Mutating a nanobody against a MarR family regulator

The starting design was a 117-residue nanobody modelled against a MarR family winged helix-turn-helix transcriptional regulator from Pseudonocardiaceae. Nothing was measured at the bench, and every structure and outcome here is a computed prediction.

Target: MSTHSAATAVELGEHLGVTKQAAVQLVDELDRRGYVERRPHPHDRRSRLVALTPRGWQCIHRVVEAWTEIEQEWARLIGTQRLRDLHDDLATLTDHTADGRRVPLRPVW

Starting nanobody: QVQLVESGGGLVQAGGSLRLSCAASGIKDGIFLMAWYRQDPGKQRALVARILSVGLADYDDSVKGRFTISRDNAKNTVHLQMNSLKPEDTAVYYCNAVGSLGFRQYWGQGTQVTVSS

Predicted complex (target, then binder):
Amino acid sequence: MSTHSAATAVELGEHLGVTKQAAVQLVDELDRRGYVERRPHPHDRRSRLVALTPRGWQCIHRVVEAWTEIEQEWARLIGTQRLRDLHDDLATLTDHTADGRRVPLRPVW
Amino acid sequence: QVQLVESGGGLVQAGGSLRLSCAASGIKDGIFLMAWYRQDPGKQRALVARILSVGLADYDDSVKGRFTISRDNAKNTVHLQMNSLKPEDTAVYYCNAVGSLGFRQYWGQGTQVTVSS
Repeated sequence: MSTHSAATAVELGEHLGVTKQAAVQLVDELDRRGYVERRPHPHDRRSRLVALTPRGWQCIHRVVEAWTEIEQEWARLIGTQRLRDLHDDLATLTDHTADGRRVPLRPVW
Repeated sequence: QVQLVESGGGLVQAGGSLRLSCAASGIKDGIFLMAWYRQDPGKQRALVARILSVGLADYDDSVKGRFTISRDNAKNTVHLQMNSLKPEDTAVYYCNAVGSLGFRQYWGQGTQVTVSS
């Protein structure tokens, strides 16, 4: 996987667990909305790199903030310690391995 | 018992290079984002570079073209290749990780980078 500021649509699709066609469609929609942009690949003229725009990075920040607010409300409902226990249980269940493989933590659909 | 352990700091002459590394352990829910921050004495920590698990990265303008962030998702390790170092890059560099569940933040202890003129 690329370690640079951008990746191809295929690489993103592999990470997300979707088909190449679905990844291209997603990138097209995000590009149209201004969250990503395509750039020429510096070493492969047949491919394009996908990068987050400043608006795209701002969206990431806002999602993290919104989730944090939701978790604060959940802590008020069930208590901070119980919410922490829930997180630990979920992490344990999703960290379960079969035949030495680690189960992915994020949803793929 | 989450640990983030930075390494690779030190003293280097201007124009030189250093490679910082940070290994994260104990984060069971996966790591959404890893980053490097730096702090000058008496100032707040400032973002240097960040990278998502999908490999997309962002850099502070002052380091673009000179620094490259990378991560190894299997080892929960993030690196910062720092080239063409300037005295202005002198700072304590901190590793940061954001967990995938709840976006909890974790910080390393910091590693000193000193660039002499």

Numbering runs sequentially along each chain rather than by an antibody scheme, and residues belong to the nanobody unless marked as the target's. CDR2 supplied much of the initial interface. R50, L52 and D58 gathered around target W57, S53 hydrogen-bonded to target H15, V54 lay against target L12 and H15, and L56 reached target L12, V50 and L52. In CDR1, F32 rested on target I60. In CDR3, F103 met target V64 and W67, while R104 sat near the like-charged target R84. Each round mutated the working design, the best one to that point, and was compared with it.

Round 1. R50K, in CDR2, was predicted to be harmless. Lysine kept the contact with target W57 and added a hydrogen bond to target H61, for no net benefit. Both side chains are long, flexible and positive, which may be why either could lie against the indole ring. Arginine stayed.

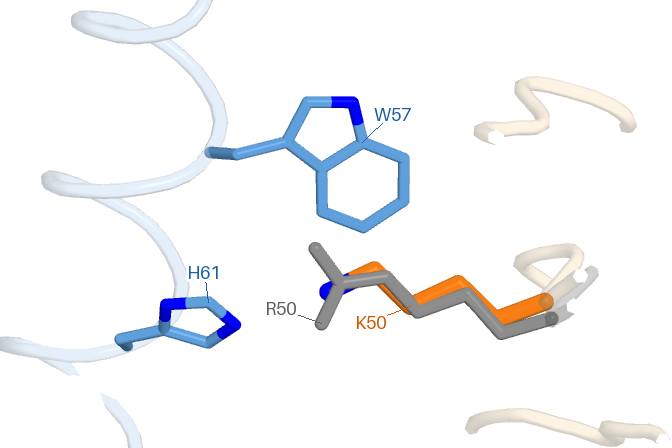
R50K beside target W57 and H61, with the old side chain in gray, the new one in orange and target residues in blue. The close-ups each come from a single predicted structure, whose polar contacts are dashed; some don't hold up in repeat predictions, and the text doesn't count them.

Round 2. D29S/A57P came out ahead in the prediction and became the working design. In CDR1, the aspartate had only grazed target A91 and L105, and the serine grazed just target A91. In CDR2, proline sat against target S5 and A6, where alanine had made only glancing contact with target S5 and W57. G55 also gained a backbone hydrogen bond with target A7, framework D72 reached target S2, and L33 met target W57. A closer fit to the target's N-terminal loop may have helped, but the credit could not be divided between the two mutations.

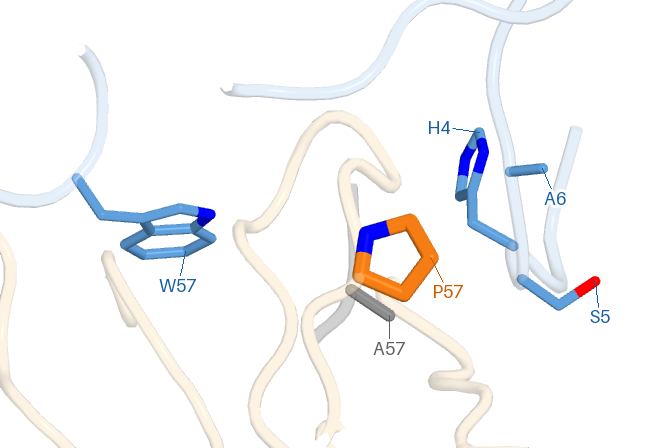
A57P with target H4, S5, A6 and W57.

Round 3. The CDR2 mutation L52F was predicted to bind worse and was dropped. Leucine had contacted target W57. Phenylalanine kept that contact and extended to target L52 and I60, while D72 lost target S2. Touching more hydrophobic surface was not enough, perhaps because the rigid ring shifted how the rest of the nanobody sat.

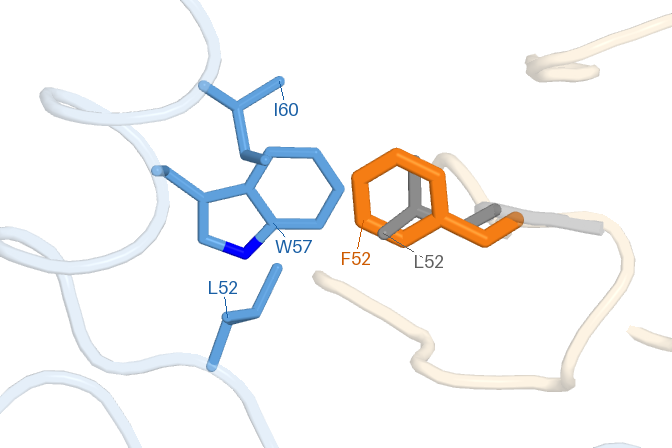
L52F among target L52, W57 and I60.

Round 4. R50F/G102Y came out far behind in the prediction and was discarded. R50 had lain against target W57, and G102 in CDR3 had skimmed target W67, E71 and H87. The variant could not be placed reliably on the target, so there were no trustworthy new contacts to inspect. Either added ring, or both, might have been responsible.

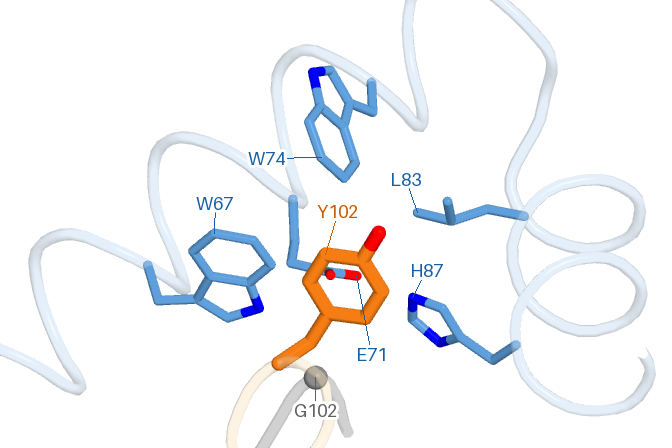
G102Y, laid onto the earlier design's pose, with target W67, E71, W74, L83 and H87.

Round 5. With L52R/D58E, the nanobody was predicted to bind far worse, and neither mutation was kept. Both original CDR2 residues had touched target W57, and the variant's position on the target was too uncertain to read. Putting a charge into the largely hydrophobic surroundings of position 52 was a plausible cause, although the longer acid at 58 could have contributed.

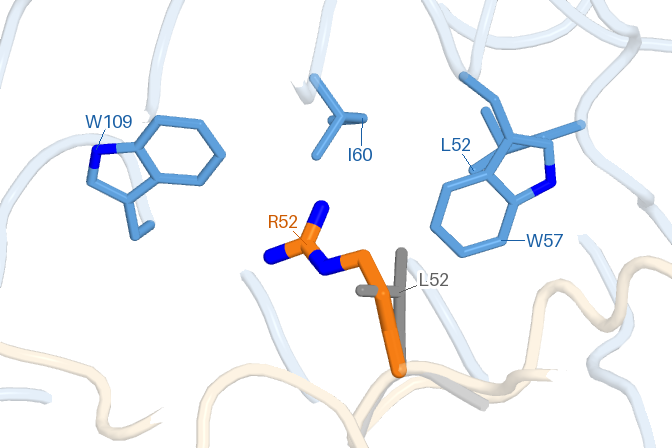
L52R with target L52, W57, I60 and W109.

Round 6. G30S made no real difference to the prediction. Glycine and serine alike only brushed target R102, suggesting that this CDR1 position lay at the rim, with room for a small side chain but little for it to do. Glycine remained.

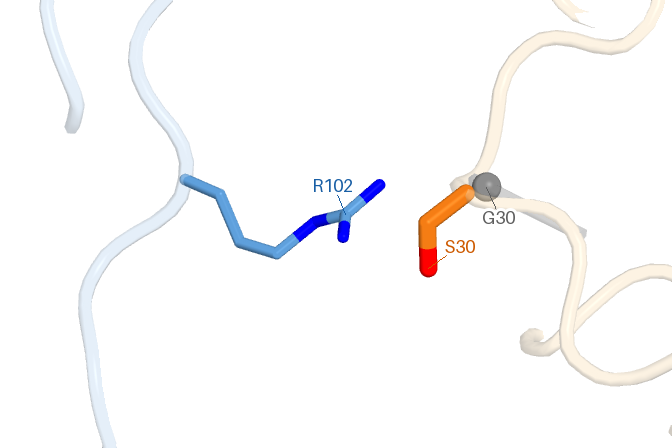
G30S near target R102.

Round 7. G102F was predicted to bind better and was carried forward. Where glycine had skimmed the surface, the phenyl ring lay among target W67, E71, W74, H87 and L90. It probably filled a hollow between helices whose largely aromatic and aliphatic lining suited a nonpolar ring. Next door, L101 gained a backbone hydrogen bond to target H87 and contact with target A91, and R104 no longer sat close to target R84. In CDR2, L52 reached target L52. The gain came despite the loss of the G55 hydrogen bond to target A7 and the D72 contact with target S2.

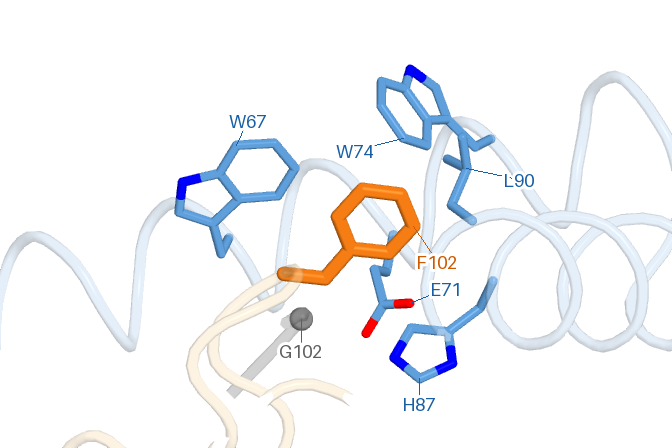
G102F with target W67, E71, W74, H87 and L90.

Round 8. L101Y/F102W, enlarging adjacent CDR3 residues, was predicted to be very harmful. L101 had rested on target H87, L90 and A91 and hydrogen-bonded to target H87 through its backbone, whereas tyrosine held no consistent contact. Tryptophan kept the phenylalanine's partners apart from target E71. V98 picked up target V64, but R104 was again near target R84. The two larger rings may have kept the loop from seating properly, though neither was tested alone. The working design was unchanged.

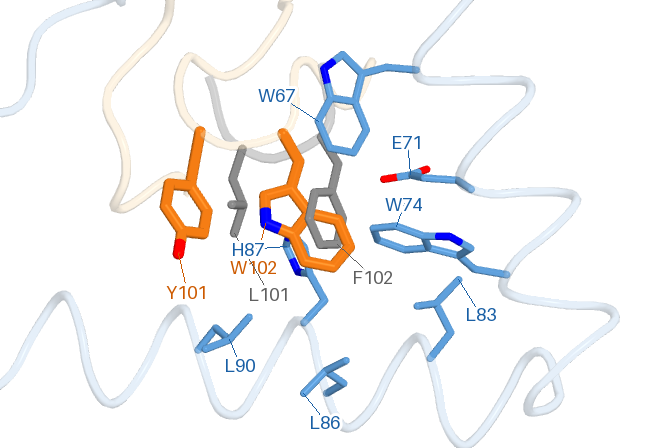
L101Y/F102W with target W67, E71, W74, L83, L86, H87 and L90.

Round 9. F103W came out behind in the prediction, so phenylalanine stayed. Both rings contacted target V63, V64 and W67, so the extra bulk found no new partner, and neighbouring R104 lost its contact with target E71. The indole may have nudged CDR3 out of position, but the contacts explained little beyond that.

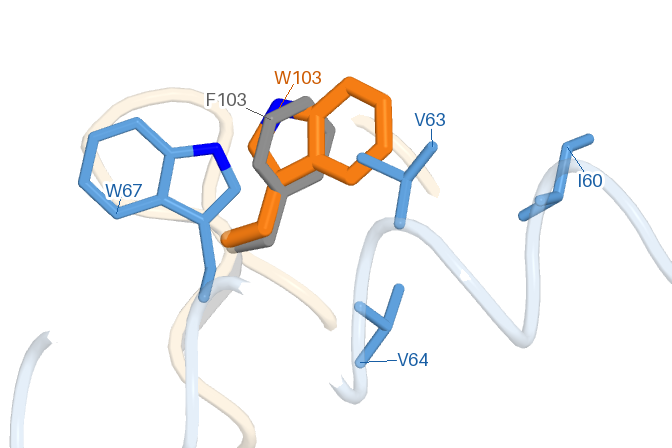
F103W against target I60, V63, V64 and W67.

Round 10. D58E/L101M was predicted to bind worse and was set aside. Glutamate touched target W57 just as aspartate had. Methionine kept target L90 and A91 but lost leucine's contact with target H87, including the backbone hydrogen bond. Elsewhere, D72 regained target S2 and P57 lost target A6. Branched leucine may have held the loop against the helix better than flexible methionine, although a cost from D58E could not be excluded.

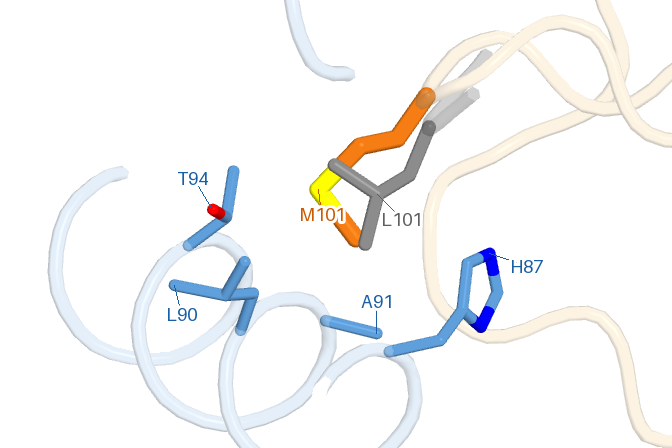
L101M with target H87, L90, A91 and T94.

Round 11. The reversion P57A came out level in the prediction. Alanine gave up target A6 but kept target S5 and formed a backbone hydrogen bond with it, plausibly using the amide hydrogen that proline lacks. Other contacts were traded: S53 hydrogen-bonded to target H15, for example, while L33 lost target W57 and framework R71 lost its backbone bond with target H4. Proline was retained, but it appeared dispensable in this background, which cautioned against crediting it with the gain in round 2.

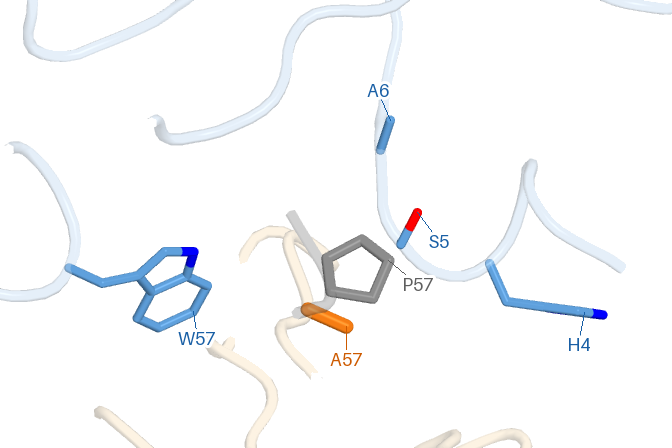
P57A with target H4, S5, A6 and W57.

Round 12. G55Y, in CDR2, was predicted to be helpful and joined the working design. Glycine had only brushed target H4. Tyrosine lay against target H4 and H15, and its backbone hydrogen-bonded to that of target A6. V54 also reached target L16, while P57 lost target A6. An aromatic ring with a polar tip suits partly exposed histidines, and it may have helped by bridging the target's N-terminal loop and the nearby helix.

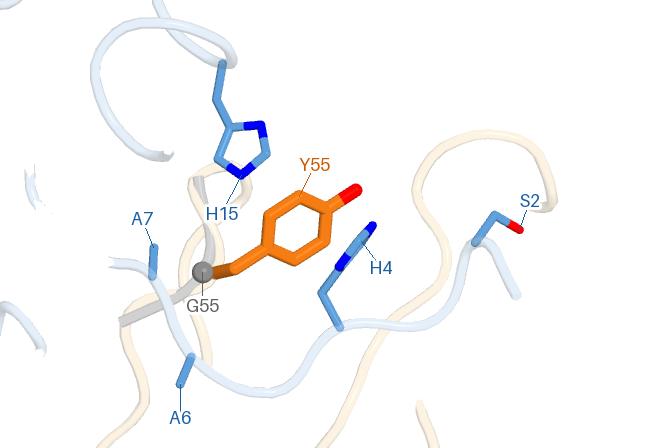
G55Y with target S2, H4, A6, A7 and H15.

Round 13. Reverting two positions with P57A/F102G left the design behind in the prediction, and the variant was dropped. Alanine had only a faint hold on target S5, and glycine left the hollow by target W67, W74 and L90 unfilled. F103 lost target V63, and R104 gave up its salt bridge with target E71 and was once more close to target R84. Since P57A alone had been neutral in round 11, the missing ring was the likelier cause, in agreement with round 7.

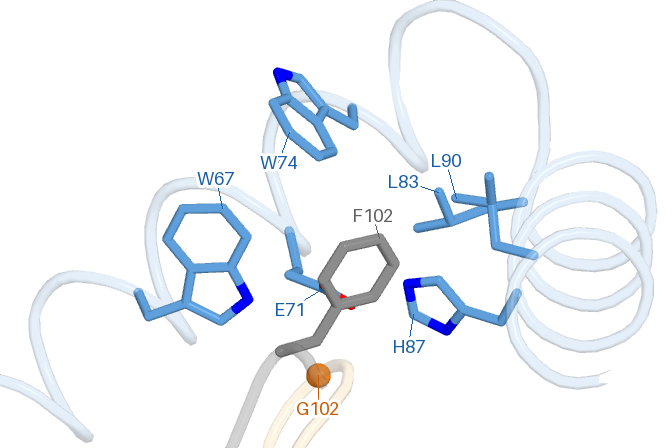
F102G with target W67, E71, W74, L83, H87 and L90.

Round 14. On its own, R50F was predicted to bind far worse, and arginine was kept. Phenylalanine retained target W57 and added target L52, but L33 lost target W57, L52 lost target L52, and F103 lost target V64. The disturbance thus reached all three CDRs. Given that lysine had been tolerated, this site appeared to prefer a flexible, positive side chain to a rigid ring. R50F might therefore have sufficed to explain round 4, leaving the effect of tyrosine at 102 unknown.

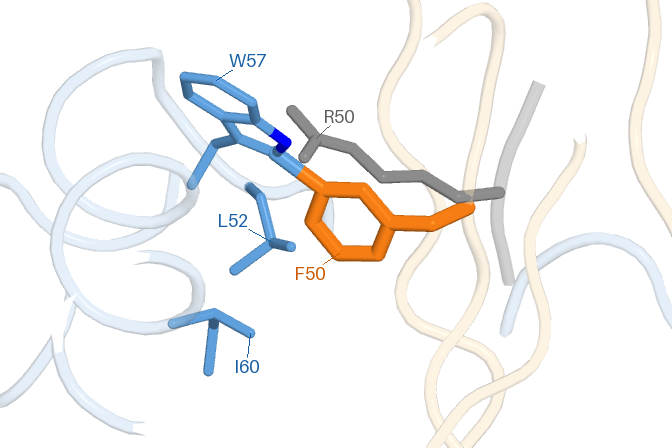
R50F with target L52, W57 and I60.

Round 15. S29T was predicted to be neutral. Threonine made firmer contact with target A91 than serine had, presumably through its extra methyl group, but this small addition at the edge of the interface brought no clear benefit. Serine stayed.

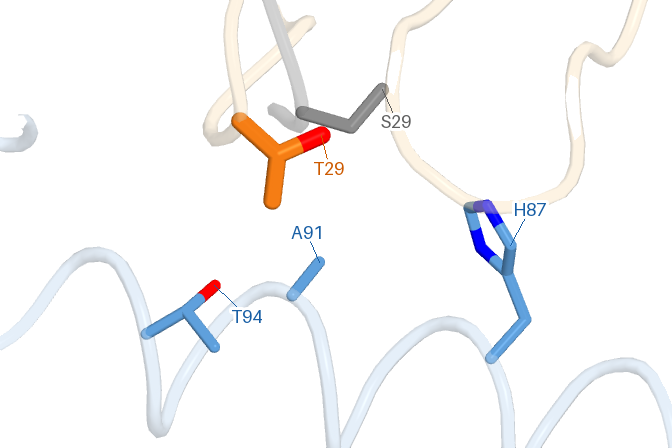
S29T near target H87, A91 and T94.

Round 16. R104Y, in CDR3, was predicted to bind about as well as the working design and was not adopted. Tyrosine preserved the contacts with target E71 and H87 but could not form arginine's salt bridge with target E71. Either that charge pair contributed little, as is common near solvent, or the ring made up for its loss.

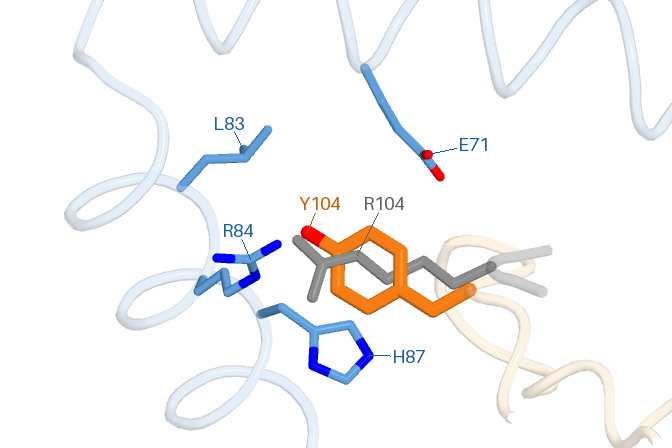
R104Y with target E71, L83, R84 and H87.

Round 17. L33P, in CDR1, was predicted to be strongly harmful and was discarded. Leucine had touched target W57, while proline met target I60 instead. In CDR2, V54 lost target H15 and L16 and I51 lost target S5. New contacts, from Y55 to target A7 and L12 and from V98 to target V64, did not compensate. Proline restricts the backbone and removes a hydrogen-bond donor, so it may have distorted the end of CDR1 and shifted the neighbouring CDR2.

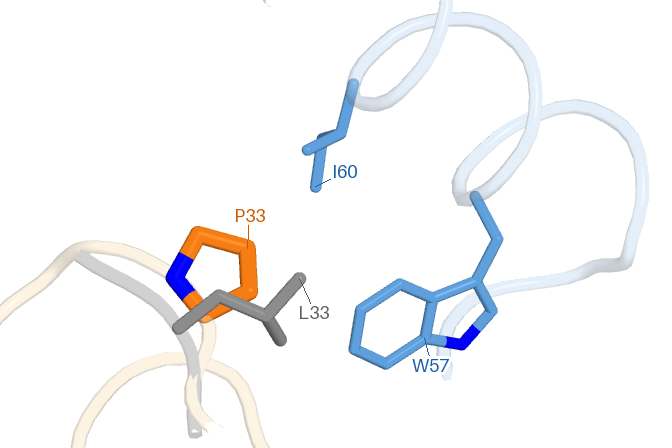
L33P with target W57 and I60.

The best design overall was the one from round 12, carrying D29S/G55Y/A57P/G102F. It came out far ahead of the start in the prediction, with a confidently modelled interface.

Final nanobody: QVQLVESGGGLVQAGGSLRLSCAASGIKSGIFLMAWYRQDPGKQRALVARILSVYLPDYDDSVKGRFTISRDNAKNTVHLQMNSLKPEDTAVYYCNAVGSLFFRQYWGQGTQVTVSS

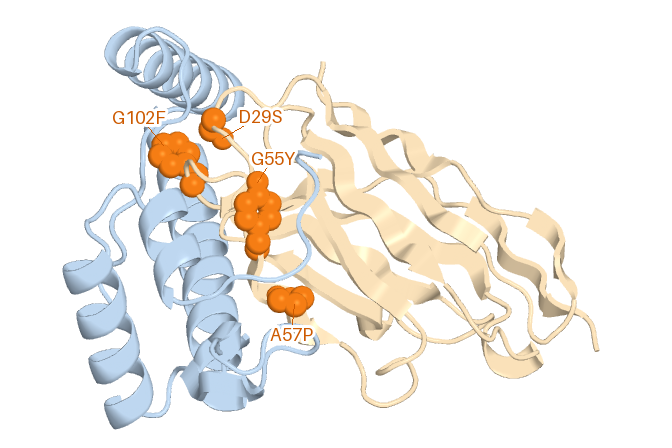
The whole final complex, with the target in pale blue, the nanobody in pale orange and side chains that differ from the start as orange spheres.

On this target, the predictions favored aromatic side chains at two sites that glycine had left empty: phenylalanine at 102, among target W67, W74, H87 and L90, and tyrosine at 55, against target H4 and H15. Flanking F102, they favored phenylalanine over tryptophan at 103, on target V63, V64 and W67, and probably leucine at 101, though it was only replaced in double mutants. Around target W57, they favored arginine or lysine at 50 and leucine at 33 and 52. F32, V54 and L56 supplied further hydrophobic contact but were never varied. Positions 29, 30, 57 and 104 tolerated the single substitutions tried. The changes to avoid, on these predictions, were phenylalanine at 50 or 52, proline at 33, tryptophan at 103, and the pairs L52R/D58E, D58E/L101M and L101Y/F102W. Added bulk was favored where there seemed to be room for it, and was often costly where a side chain already met the target.